# A minibinder against a TIGR04076 family protein

The target, a TIGR04076 family protein: MDSQRLDLNLDLNQIKDHNGYKEMWKKLGRVEIRMVEKYEECKHCLGDSFIYENPYKKPEGVCTALLHVLDLYIWRVTLGFPSWNGKGRRIFKLHCPDPKGTVWEMKKIED

The starting binder: SLSSAEVRRITNDLVQREKDALMRGDELGVHEAIRDLLKLYQRLQRQGNEEGLDAFEDAIAAQ

Predicted complex (target, then binder):
Amino acid sequence: MDSQRLDLNLDLNQIKDHNGYKEMWKKLGRVEIRMVEKYEECKHCLGDSFIYENPYKKPEGVCTALLHVLDLYIWRVTLGFPSWNGKGRRIFKLHCPDPKGTVWEMKKIED
Amino acid sequence: SLSSAEVRRITNDLVQREKDALMRGDELGVHEAIRDLLKLYQRLQRQGNEEGLDAFEDAIAAQ
Repeated sequence: MDSQRLDLNLDLNQIKDHNGYKEMWKKLGRVEIRMVEKYEECKHCLGDSFIYENPYKKPEGVCTALLHVLDLYIWRVTLGFPSWNGKGRRIFKLHCPDPKGTVWEMKKIED
Repeated sequence: SLSSAEVRRITNDLVQREKDALMRGDELGVHEAIRDLLKLYQRLQRQGNEEGLDAFEDAIAAQ
């Protein structure tokens, strides 16, 4: 039950370089992406799953167009905001850029 | 204290900075925009600004 806002307890004023941003992303956490709908031919298959650890360690073998959209939205998933698809703060659905395309669930990995 | 309108404007500007940095391949610029979004979120949390937090969440959900 993730009805509460996350307590984002980070010292962000001192973060200026790649090492600092890596530590920022470790605190934000990792995201699993999993294909849940497929409406056209694609190198990925329904049920395929990848781990987006952070922008410095993106999953290999993932469609470049999908990665670009993930780069834009991934940090939102880590904060546990209300999903733009409705239910729960930690699960988002994202359509890849293709018109028919594929739909992926993004879910924060709890450690 | 920041109003809901001010929070929405600042949030939209920072999201646009993230988008612009992504489009030009500016990796540090993307991280900087996200860091600044997180700073705004932290400020709102620390101040107990519930209306500001709602405005922040609404603005990023509208993107």

All structures here, and every gain, loss or tie, are computational estimates rather than measurements.

## Helix 2 and its neighbours

The first trial made Q45F+E57W. Binder Q45 had hydrogen-bonded to the target's L6 backbone, while E57 formed salt bridges with target R5 and R89 and touched F81. The predicted binding outcome, compared with the start, was a loss. F45 lay against target R5 and W57 against F81 and P82, packing that probably could not repay the missing salt bridges. The start remained the running best.

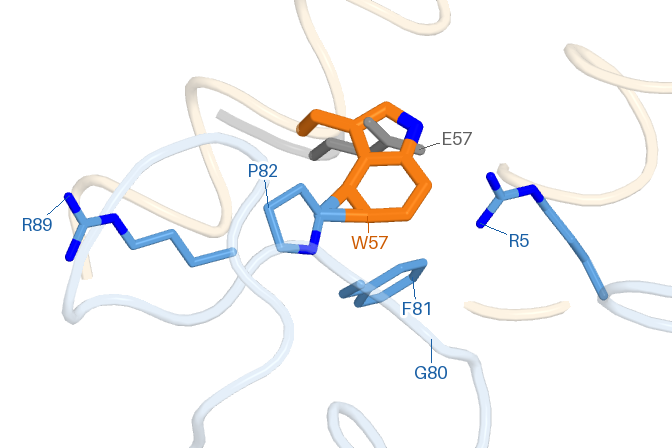
E57W near target R5, F81, P82 and R89, with the old side chain gray, the new one orange and target residues blue. The close-ups each come from a single predicted structure, whose polar contacts are dashed; only those that persist from model to model count as bonds in the text.

In L28I+L38F, binder L28 had touched target H18 and Y21, and L38 had nestled among target L8, M24, L28 and L79. The bottom line was far poorer predicted binding. The binder could not be placed reliably, leaving no contacts to interpret, though phenylalanine may have been too bulky for the pocket.

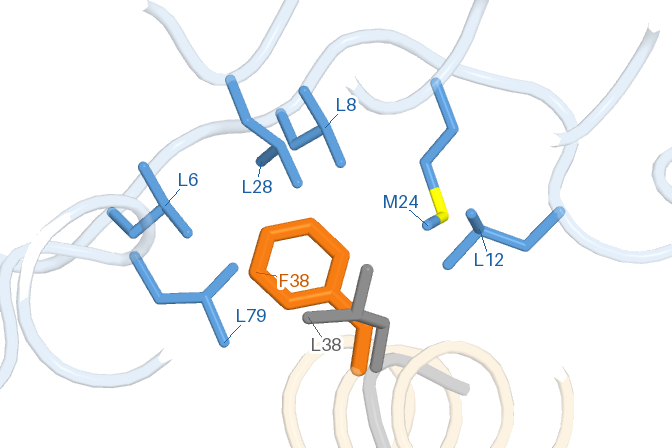
L38F among target L8, M24, L28 and L79.

Next came L37I+L53D, at leucines that had met target W75 and R5, respectively. The computed verdict was neutral, and neither mutation was kept. I37 still reached W75, while D53 found no lasting partner, suggesting that the packing at 53 was dispensable.

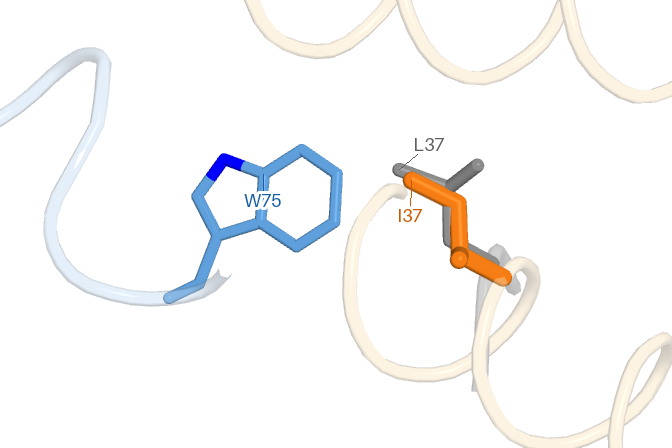
L37I beside target W75.

I60V shortened a helix 3 residue resting on target W75, R76 and F81. Placed in the running best, it left predicted binding about where it was, and was set aside. Valine kept those partners and its backbone hydrogen-bonded to R76, so isoleucine's extra methyl group seemed unnecessary.

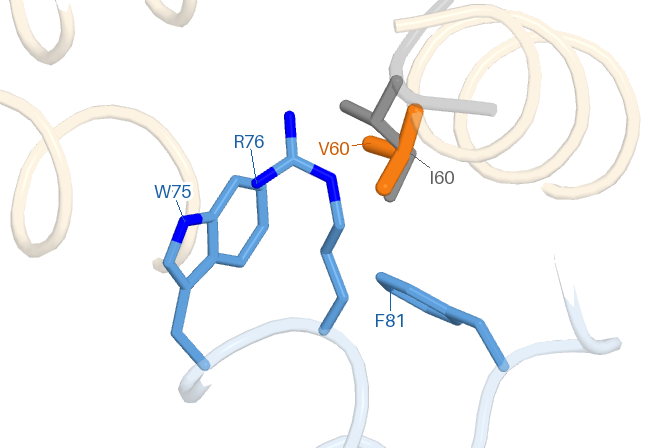
I60V beside target W75, R76 and F81.

L22A+I34K changed binder L22, which had leaned on target D71 and L72, and I34, which had met W25 and W75. Against the running best, the modelled outcome was a loss. A22 fell out of steady contact, and K34 kept W25 but traded W75 for a hydrogen bond to the D71 backbone. Either reduced packing or a charge among aromatic rings could have been responsible.

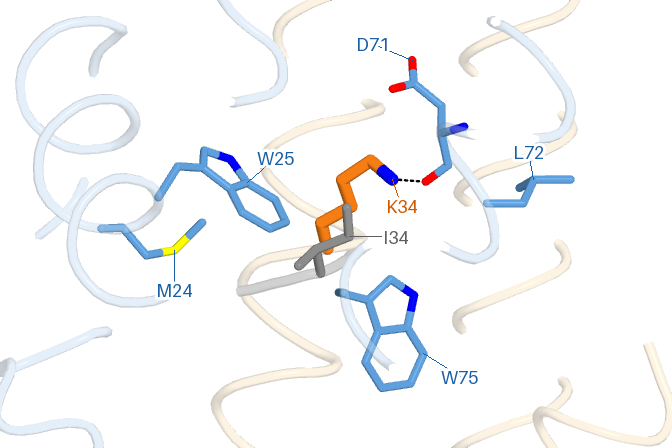
I34K near target W25, D71 and W75.

## The patch around target L72

In V15W+F56M, binder V15 had only grazed target R76, and F56 had rested against F81. The upshot was essentially unaffected predicted binding. W15 spread over target L72, Y73, W75 and R76, while M56 made no stable contact. A gain and a loss may have cancelled, and the pair was not retained.

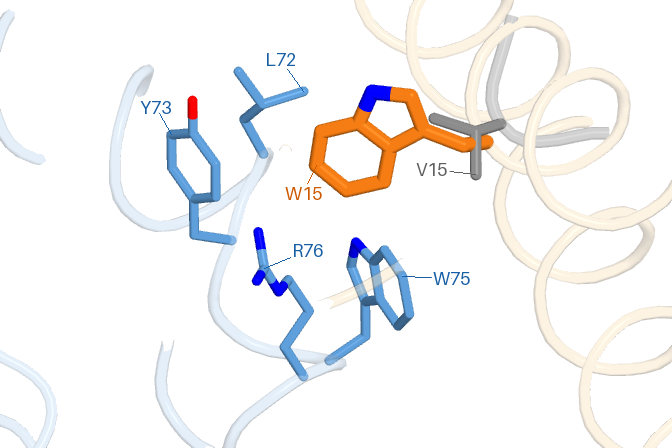
V15W against target L72, Y73, W75 and R76.

L22H put a polar ring where leucine had touched target D71 and L72. The predicted verdict was neutral, and leucine stayed. Histidine kept the same partners, suggesting that this site tolerated some polarity.

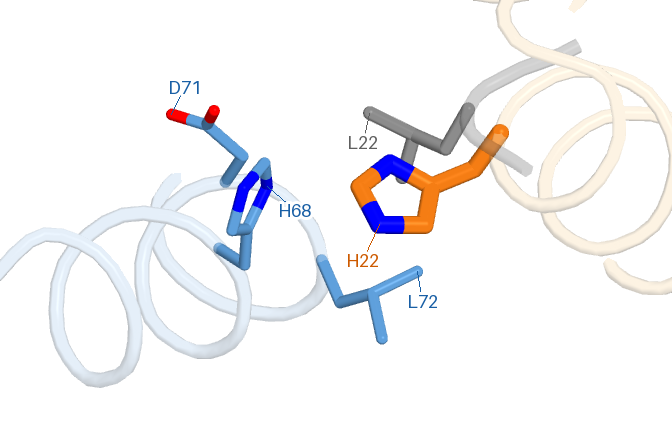
L22H near target H68, D71 and L72.

## The middle of helix 2

K39I+Q42Y replaced binder K39, hydrogen-bonded to target N13, and Q42, bonded to the L8 and L10 backbones; both had also touched L12. Introduced into the running best, the pair scarcely moved predicted binding and was dropped. I39 retained L12, and Y42 bonded to target D7 and the L8 and N9 backbones, perhaps an even exchange of polar contacts.

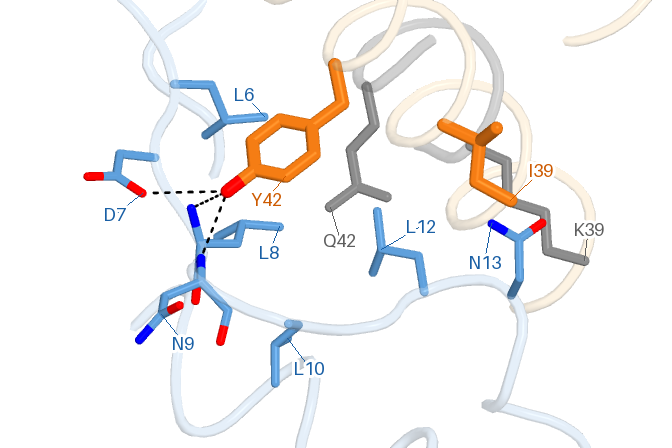
K39I+Q42Y beside target D7, L8, N9, L10, L12 and N13.

In H31R+R35W, binder H31 had sat among target Y21, W25, P55 and Y56, hydrogen-bonding to W25 and Y56. Binder R35 had bonded to Y21 and the I15 backbone. The computed outcome was a large loss. No dependable binding arrangement emerged, plausibly because the replacements could not reproduce those directional bonds, although neither could be blamed individually.

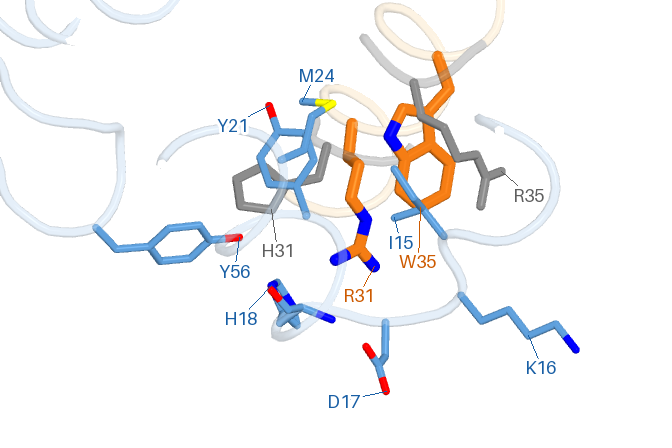
H31R+R35W near target I15, Y21, M24 and Y56.

I34V+K39I trimmed the isoleucine facing target W25 and W75 and replaced the lysine beside L12 and N13. The bottom line was improved predicted binding, and this became the running best. V34 kept both tryptophans and added target M24, while I39 lay against L12 and N13 without lysine's hydrogen bond. The smaller valine may have let the helix settle more snugly, but this trial did not separate the mutations.

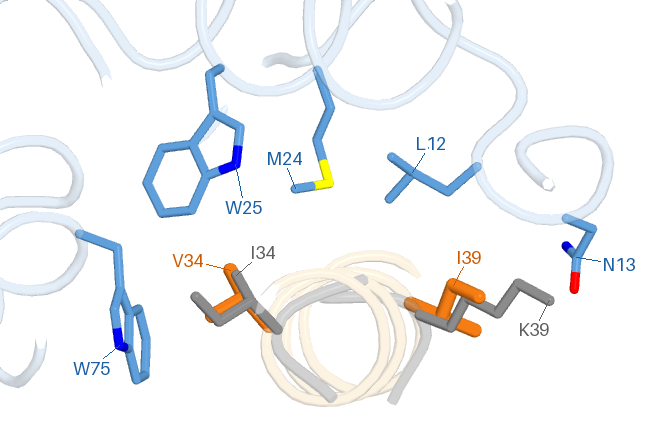
I34V+K39I with target L12, N13, M24, W25 and W75.

E32Y altered a glutamate that had merely brushed target Y21. The modelled verdict was unfavorable. Y32 touched target K16 and hydrogen-bonded to its backbone, but binder H31 lost target W25, and binder L28 lost Y21. The new peripheral contact apparently disturbed more valuable ones.

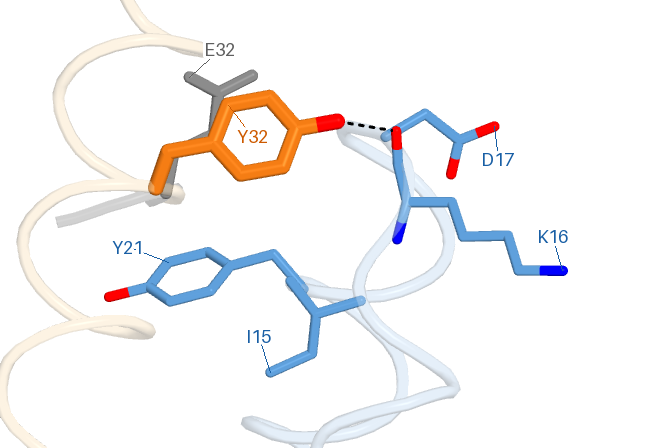
E32Y near target K16 and Y21.

## Around target R5, W75 and F81

Q45F+I60V combined mutations at the glutamine bonded to the target's L6 backbone and the isoleucine on W75, R76 and F81. Together they shifted predicted binding favorably, and both joined the running best. F45 covered target R5 and D7, and V60 kept its partners while adding a hydrogen bond from its backbone to R76. Binder Y41 now bonded to the L6 backbone, perhaps compensating for the glutamine. The earlier tie for I60V hinted that F45 contributed, although the background had since changed.

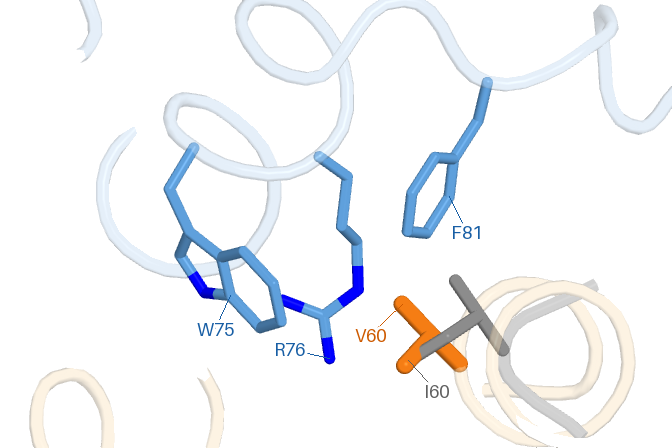
I60V with target W75, R76 and F81.

In E18L+Y41E, binder E18 had touched target L72, hydrogen-bonded to W75 and formed a salt bridge with R76. Y41 had held the L6 backbone and lain against L6, L8 and L79. Relative to the running best, the predicted outcome was a heavy loss. L18 retained only packing with W75, E41 hardly reached the target, and the binder shifted. Removing polar bonds and bringing a charge near leucines could both have hurt.

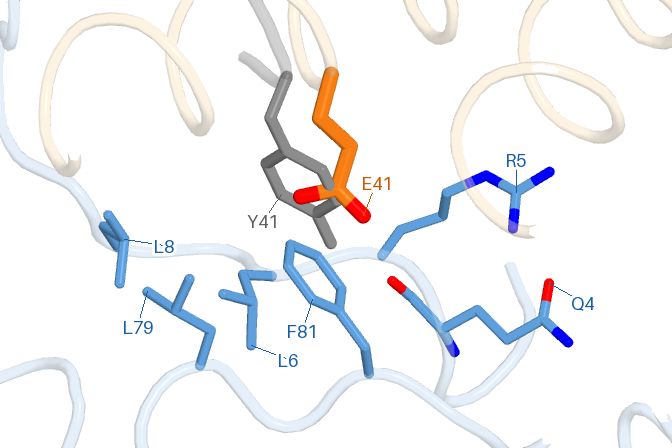
Y41E near target L6, L8, L79 and F81.

E18G+H31F removed that same E18 side chain and replaced the histidine bonded to target W25 and Y56. The result was far poorer computed binding. G18 only skimmed target L72, while F31 met Y21, P55, Y56 and D71 without hydrogen bonds. Those missing bonds probably mattered, and glycine may also have loosened helix 1.

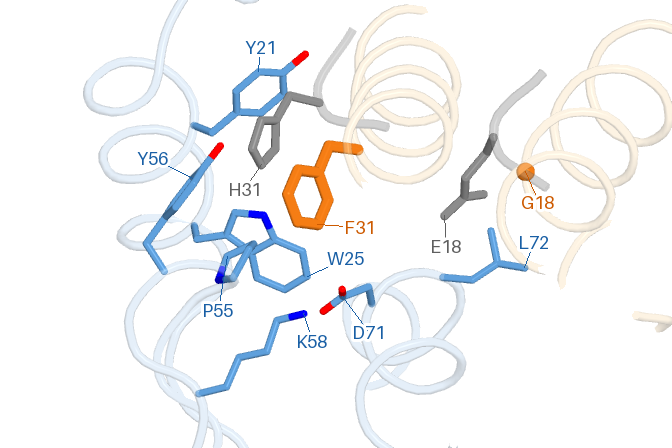
E18G+H31F with target Y21, W25, P55, Y56, D71 and L72.

V34I+Q63H restored isoleucine where valine had touched target M24, W25 and W75, and changed the binder's terminal residue, whose backbone bonded to target Y73. The verdict on predicted binding was unfavorable. H63 preserved that bond, whereas I34 lost M24. This supported a preference for valine at 34 without isolating it.

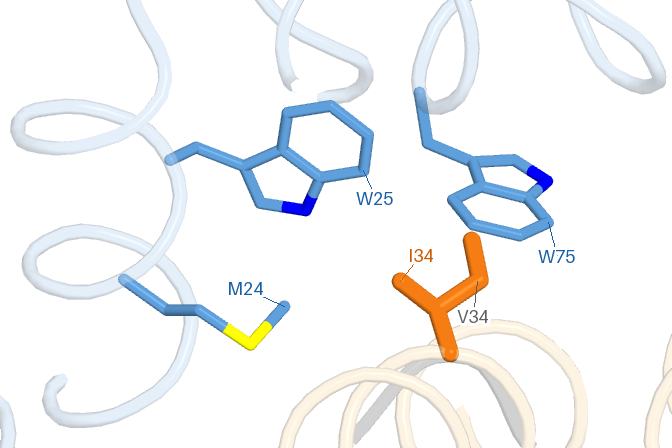
V34I beside target M24, W25 and W75.

V60A further shortened the residue lying against target W75, R76 and F81. In the running best, it moved predicted binding favorably and was kept. A60 retained F81 and its backbone bond to R76 but gave up packing with W75 and R76, so local contacts did not explain the gain. Elsewhere, binder L28, R35 and I39 regained contacts with target Y21, I15 and N13, respectively, suggesting that less bulk let helix 2 seat better.

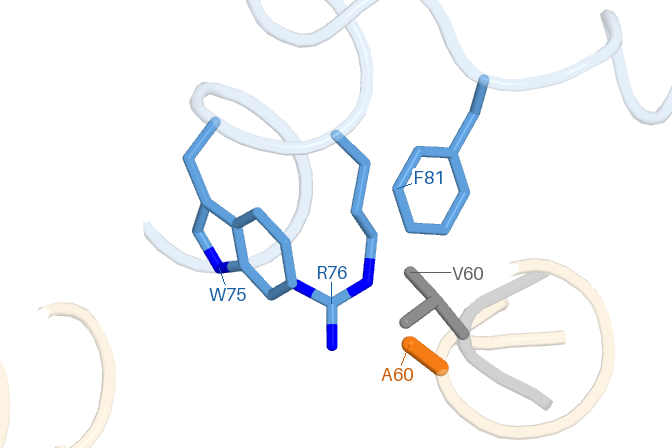
V60A beside target W75, R76 and F81.

## The interface as a whole

The best design carried I34V+K39I+Q45F+I60A and was predicted to bind far better than the start, with a confidently modelled interface.

Its sequence: SLSSAEVRRITNDLVQREKDALMRGDELGVHEAVRDLLILYQRLFRQGNEEGLDAFEDAAAAQ

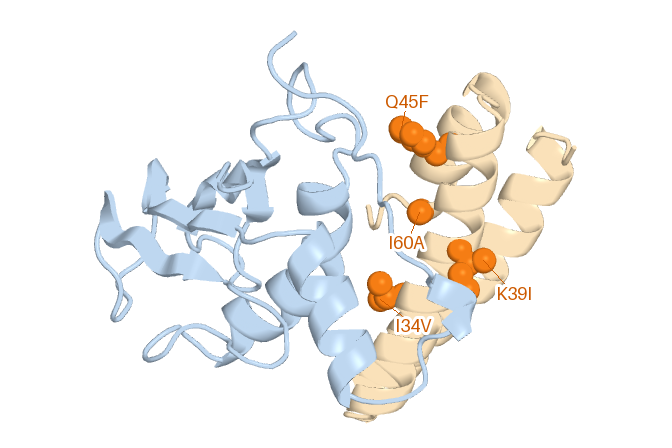
The final complex, with the target pale blue, the binder pale orange and side chains that differ from the start as orange spheres.

The predictions favored a nonpolar face on helix 2, with valine at 34 against target M24, W25 and W75 and leucine at 38 in the leucine-rich pocket. Isoleucine at 39 and phenylalanine at 45 extended that face, though each arrived with another mutation. On helix 3, a small alanine suited position 60.

Around this core, the favored designs kept specific polar partners: binder E18 for target W75 and R76, H31 for W25 and Y56, R35 for Y21 and the I15 backbone, Y41 for the L6 backbone, and acids at 50, 54 and 57 for R5. Support for these came from paired mutations or contacts alone. The predictions argued against stripping out such bonds, placing charge at 34 or 41, or introducing aromatic bulk at 32 or 38.